# A minibinder for the minor tail protein of Patiencevirus patience

Target sequence: MNDEKPEKEIEKETDQTVPPVQEIANIPVVFIHYGFGELQITTAMPQIPAVNESVSFDSDDIPTGRVFGVSWVYQRKTQQWHAEVHIR

Starting binder: DFLRAILAKRDLDSASFKEAVDEIYQNIEELLPSERAVEVLRYLVEGFRRNSADETTRRRIARLFRLFFSQFPERREGFSEEELRIFLD

This is the structural model for those sequences.
Amino acid sequence: MNDEKPEKEIEKETDQTVPPVQEIANIPVVFIHYGFGELQITTAMPQIPAVNESVSFDSDDIPTGRVFGVSWVYQRKTQQWHAEVHIR
Amino acid sequence: DFLRAILAKRDLDSASFKEAVDEIYQNIEELLPSERAVEVLRYLVEGFRRNSADETTRRRIARLFRLFFSQFPERREGFSEEELRIFLD
């Protein structure tokens, strides 16, 4: 179920709603930060950052990383895909 | 070349193998396009088999394989299915 009640289109199932936009961050991402001890940061994003883009975490302790690789991973136990985004 | 120096280390115990994995990880951007990348990845497979009790190390090596093949999918033909099954399945 998700989340809730939105509405993007027409609503024939009146009680179903389209989730709010911020709840539809649709792509699960795990950042691997090689400039910070291979810190893994799990989140979801509407779009995967491209190679050479910068990623910041609004933290004085976590340096901004540059994307140098992206790989896709299927986890059989959860039957879900996620992106591994490698940054330094 | 640091990759050649890593490849020359043989018969490492578990701790020394983990240090070699760490050194490879610290130089991952130089590894990926290197002509020695396949040799280094095979070295990791062999070293892991001798020291296979460490799941953290297996995950790090699997991550290297996933990243390597995402950038160089044609080089997958350089590995046997047995080598790949340890890390990709």

Every structure and outcome here is computed, and none is measured.

## Binder helix 2 and outlying positions

Q: In round 1, is I28F/E29Q predicted to be a gain-of-affinity change?

A: No, predicted affinity falls sharply from that of the parent sequence, meaning the best design so far. In the parent, binder I28 rests against target Y34 and F68, while E29 touches F68 and forms salt bridges with target R66 and R88. The variant has no reliable bound model. Lost charge or added bulk could each be responsible.

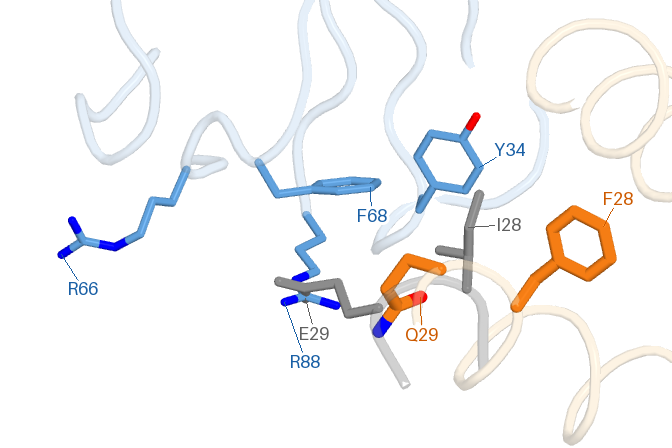
E29Q and I28F near target Y34, R66, F68 and R88, with old side chains gray, new ones orange and target residues blue. The close-ups each come from a single predicted structure, whose polar contacts are dashed; the description keeps to bonds found in a majority of the models.

Q: What does T56E/I86V, in round 2, do to predicted affinity?

A: Nothing meaningful, and the parent stays. Neither position, in helices 4 and 6, holds a lasting target contact before or after. Elsewhere, binder Y25 gains a backbone hydrogen bond with target R88, and binder R63 loses its hydrogen bond to target Q40.

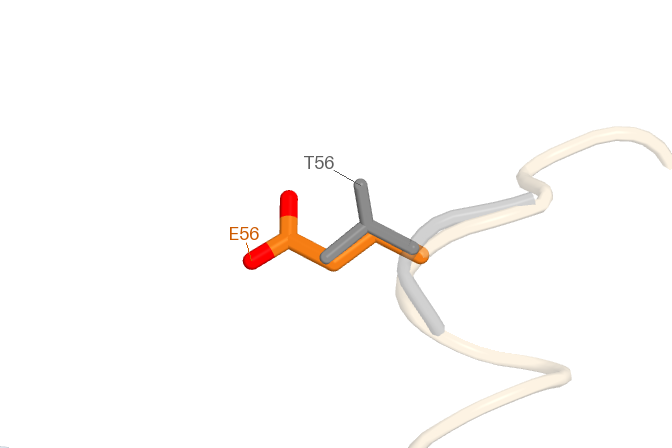
T56E, with no target residue close enough to draw.

Q: Would round 3's Y25A/L32A be expected to raise or lower binding?

A: Raise it, and this becomes the parent sequence. Binder Y25 lay against target Y34 and E38, and alanine keeps only Y34. Position 32 gives up a faint touch on target F68. Meanwhile, binder R63 gains a salt bridge with E38 and packs against target E84. Removing the tyrosine ring may give R63 access to E38.

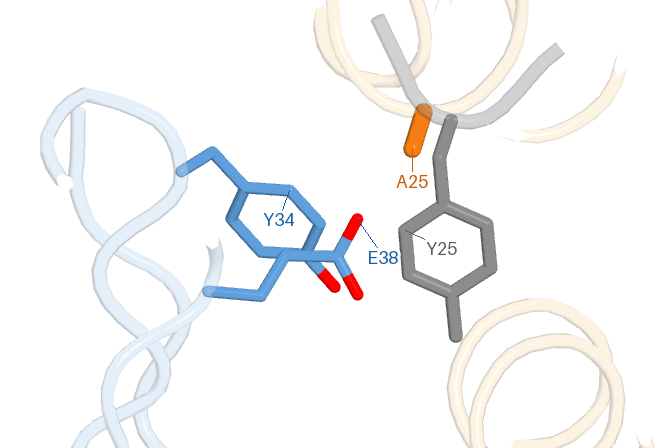
Y25A beside target Y34 and E38.

## Binder helix 4 and its partners

Q: If the parent acquires E29T/R63Y in round 4, which way does modelled binding move?

A: Steeply downward, with no dependable pose. Binder E29 paired with target R66 and touched F68, while binder R63 paired with target E38 and lay against I32 and E84. Both replacements are neutral, so lost salt bridges are a plausible cause, though the swaps cannot be judged separately.

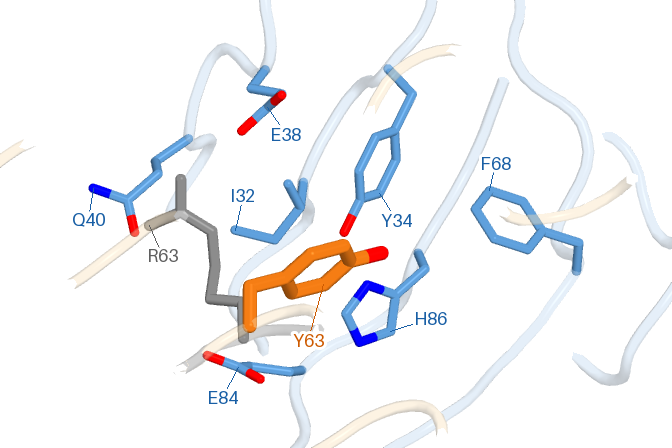
R63Y overlaid on the parent's pose, near target I32, Y34, E38, Q40, F68, E84 and H86.

Q: Is round 5's R60Y a gain-of-affinity swap in the predictions?

A: No, predicted affinity drops heavily, and the complex cannot be modelled with confidence. Binder R60 formed a salt bridge with target E38, which tyrosine cannot replace. This lone swap suggests that the site needs a long, positive side chain, or has no room for a ring.

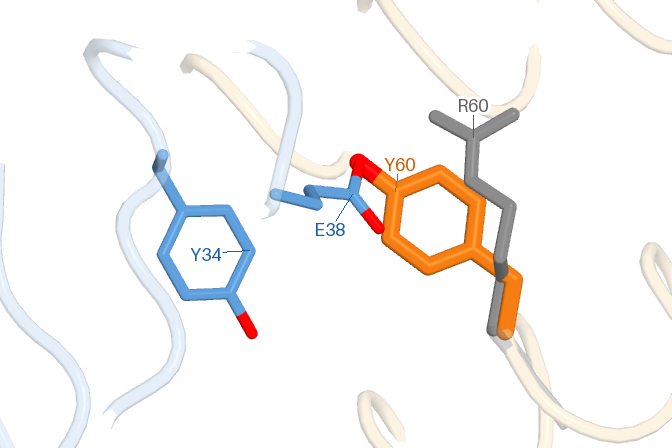
R60Y overlaid on the parent's pose, beside target Y34 and E38.

Q: What does A25V/L64F/R66Y/S70M do to predicted affinity in round 6?

A: It lowers it greatly, leaving no trustworthy pose. Binder A25 contacted target Y34, and L64 just grazed it. Binder R66 paired with target E84, lay on V73 and made a backbone hydrogen bond with S71. Binder S70 nestled against S71 and hydrogen-bonded to the backbone of target V70. The swaps remove a charge and a small hydroxyl while adding bulk, and any of these might matter.

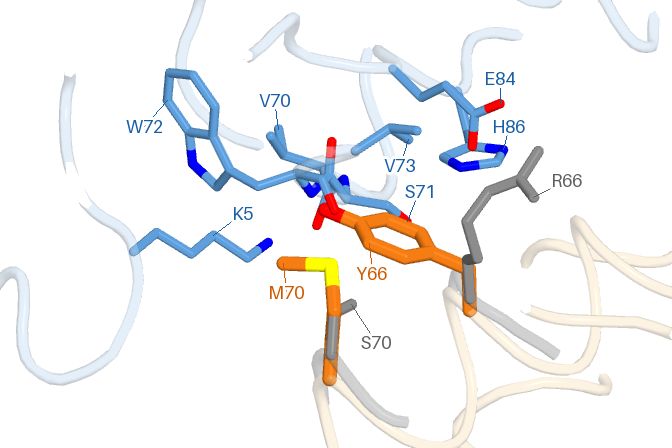
R66Y and S70M overlaid on the parent's pose, near target V70, S71, V73, E84 and H86.

Q: Would R60K/R63K/L64G/L67I be expected to raise or lower binding in round 7?

A: Lower it by a wide margin, with no convincing bound model. Binder R60 and R63 both paired with target E38, and L64 brushed Y34. Binder L67 sat against target F68, G69 and H86, with a backbone hydrogen bond to S71. Lysine retains the charge but lacks arginine's broad hydrogen-bonding tip, glycine can loosen a helix, and isoleucine branches closer to the backbone. Preserving charge is not enough in this combination.

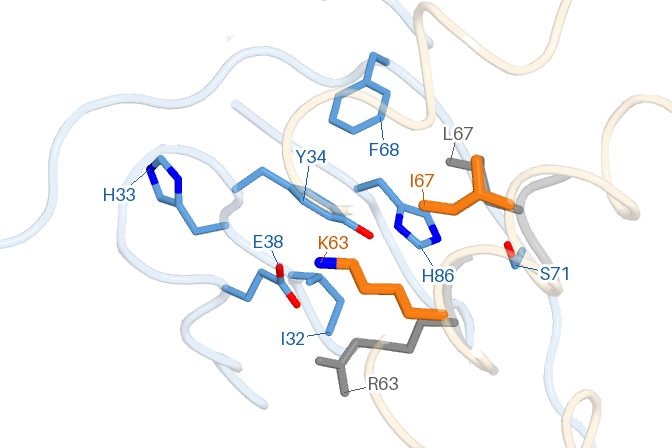
R63K and L67I overlaid on the parent's pose, near target I32, Y34, E38, F68, S71 and H86.

## Around binder positions 25 and 32

Q: If round 8 gives the parent A32L, which way does modelled binding move?

A: Upward, and the swap is kept. Neither residue holds a steady target contact here, so contacts do not explain the gain. With the original leucine restored, only Y25A separates this design from the start, which points to it as the helpful half of round 3.

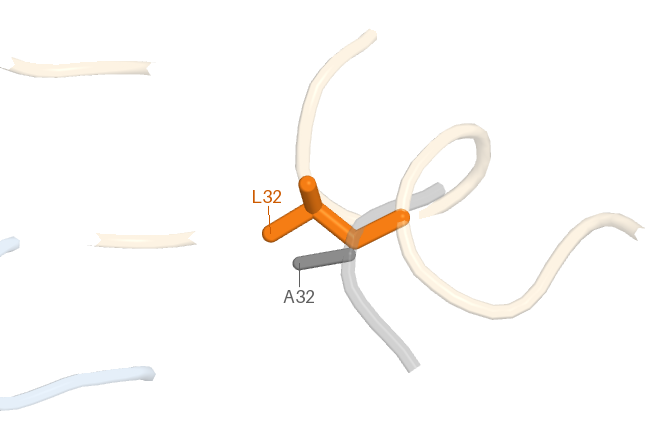
A32L, with no target residue near enough to show.

Q: In round 9, is A25K/L67K predicted to be a gain-of-affinity change?

A: No, predicted affinity falls a long way, and no reliable pose emerges. Binder A25 touched target Y34 and made a backbone hydrogen bond with R88. Binder L67 lay against target G69 and H86, with a backbone hydrogen bond to S71. Burying a charge at either site could be costly.

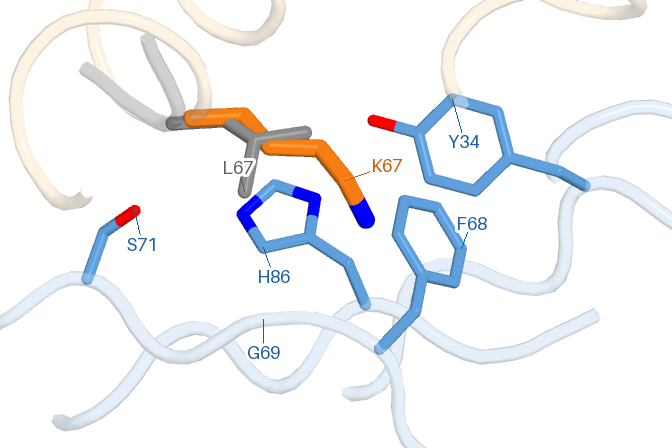
L67K overlaid on the parent's pose, near target Y34, F68, G69, S71 and H86.

Q: What does round 10's S14A/A25M/R42K/F65M do to predicted affinity?

A: It raises it, and all four swaps carry forward. Binder position 25 trades its contacts with target Y34 and R88 for packing against E38, and binder L32 now settles on target F68. Positions 14, 42 and 65 have no lasting target contact in either form. Flexible methionine may fit beside E38 more easily than tyrosine did, but the other swaps could help by adjusting the fold.

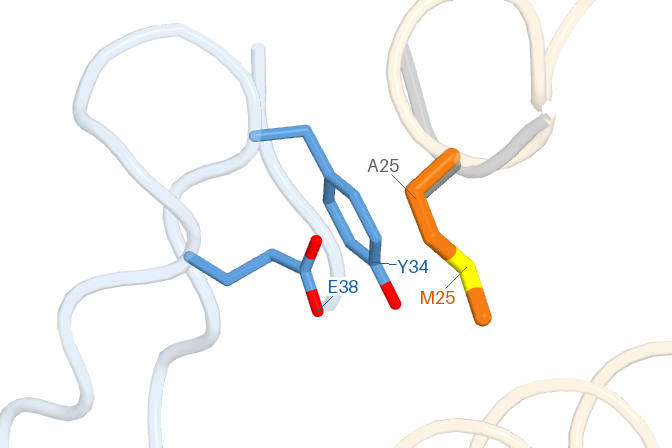
A25M beside target Y34 and E38.

## The patch at target R66, F68 and R88

Q: Would Q26V/I28F/E29D/Q71M be expected to raise or lower binding in round 11?

A: Lower it, and by a lot. Binder position 26 keeps its backbone hydrogen bond with target R88, but F28 abandons isoleucine's packing on target Y34 and F68 and merely skims R88. Binder D29 still touches F68 but pairs with R88 instead of target R66. Position 71 loses faint contacts with target F68 and G69, while binder L64 moves onto Y34. Lost aromatic packing and the switched salt bridge are both plausible causes.

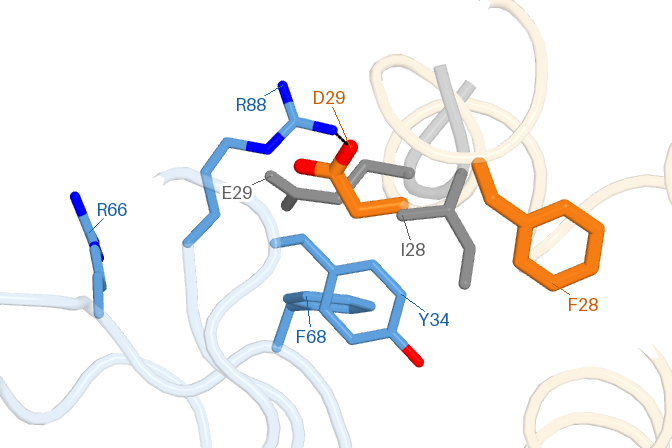
E29D and I28F near target Y34, R66, F68 and R88.

Q: If the parent acquires only E29D in round 12, which way does modelled binding move?

A: Downward. Binder E29 reached target R66 and lay across F68, whereas aspartate, one carbon shorter, packs and pairs with target R88 instead. The charge is unchanged, so reach appears to matter. The loss is milder than in round 11, suggesting that the other swaps there added to it.

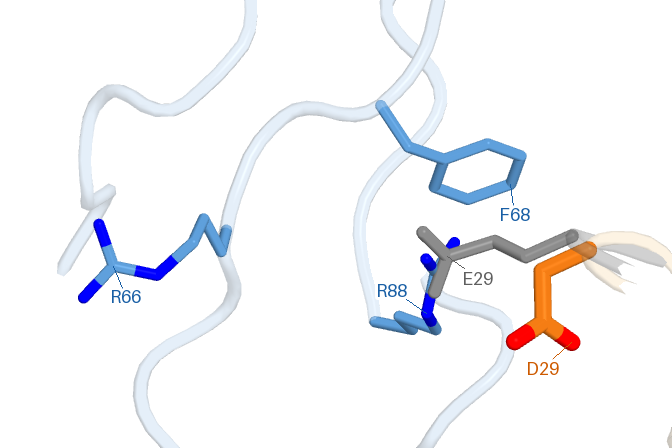
E29D near target R66, F68 and R88.

Q: Is round 13's E29D/F48Y a gain-of-affinity change in the predictions?

A: No, predicted affinity declines. Binder D29 again leaves target R66 and F68 for R88. Position 48, in helix 3, makes no steady target contact with either ring and brings no evident rescue.

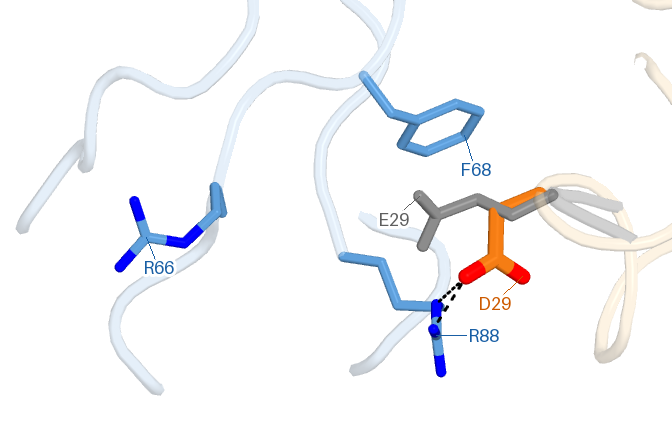
E29D in the variant that also carries F48Y, near target R66, F68 and R88.

Q: What does N27Y/E29Y/R60H/R66Y do to predicted affinity in round 14?

A: It lowers it severely, with no credible pose. Binder N27 only grazed target R88, but binder E29, R60 and R66 formed salt bridges with target R66, E38 and E84, respectively. Largely uncharged rings are poor substitutes for those pairings, which fits round 5, although no single swap can be blamed.

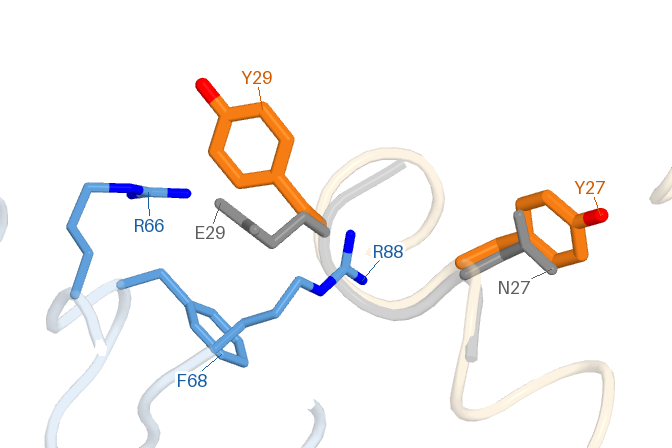
E29Y and N27Y overlaid on the parent's pose, near target R66, F68 and R88.

## Along the target strand from F68 to S71

Q: Would K9V/Q71H be expected to raise or lower binding in round 15?

A: Lower it. Binder position 9, in a loop, has no lasting target contact either way. Binder Q71 brushed target F68 and G69, and histidine brushes V70 as well, but binder S70 loses its hydrogen bond to the V70 backbone. The ring may nudge its neighbor out of place, though K9V could also contribute.

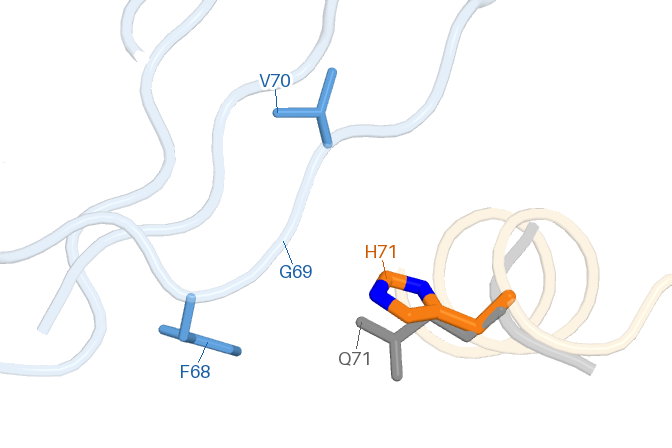
Q71H beside target F68, G69 and V70.

Q: If round 16 introduces Q26E/I28E/R63S/L67H, which way does modelled binding move?

A: Far downward, with no dependable bound model. Binder Q26 made a backbone hydrogen bond with target R88, and I28 packed against Y34 and F68. Binder R63 paired with target E38 and lay against I32 and E84, while L67 covered G69 and H86. Making hydrophobic anchors polar and removing a salt bridge probably strips away too much.

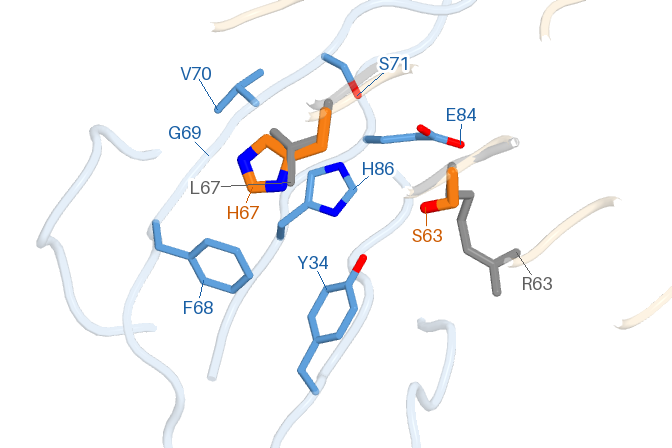
R63S and L67H overlaid on the parent's pose, near target Y34, F68, G69, V70, S71, E84 and H86.

## What this target wants from a binder

The best design comes from round 10 and differs from the start by S14A/Y25M/R42K/F65M. It is predicted to bind far better, with a confidently modelled interface.

Final binder: DFLRAILAKRDLDAASFKEAVDEIMQNIEELLPSERAVEVLKYLVEGFRRNSADETTRRRIARLMRLFFSQFPERREGFSEEELRIFLD

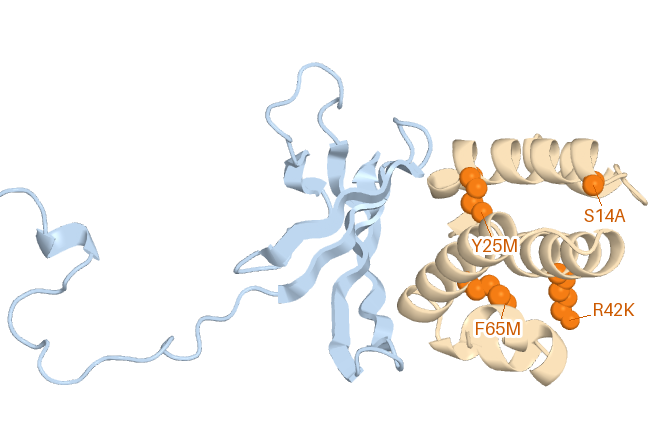
The whole final complex, with the target pale blue, the binder pale orange and side chains that differ from the start as orange spheres.

On binder helix 2, the predictions favor a glutamate at 29, long enough to reach target R66 across F68. Aliphatic I28 packs on target Y34 and F68, L32 adds to the F68 contact, and Q26 makes a backbone hydrogen bond with target R88. At 25, alanine is preferred to tyrosine, and methionine serves in the best design.

On helix 4, they favor arginines at 60 and 63 facing target E38 and at 66 facing target E84, leucine at 67 against target G69 and H86, and a small serine at 70 bonding to the target V70 backbone.

The predictions argue most directly against shortening E29 to aspartate or replacing R60 with tyrosine. They also disfavor variants that remove other salt bridges, put bulky or polar residues at 28 or polar ones at 67, or crowd S70, though those swaps appear only in combination.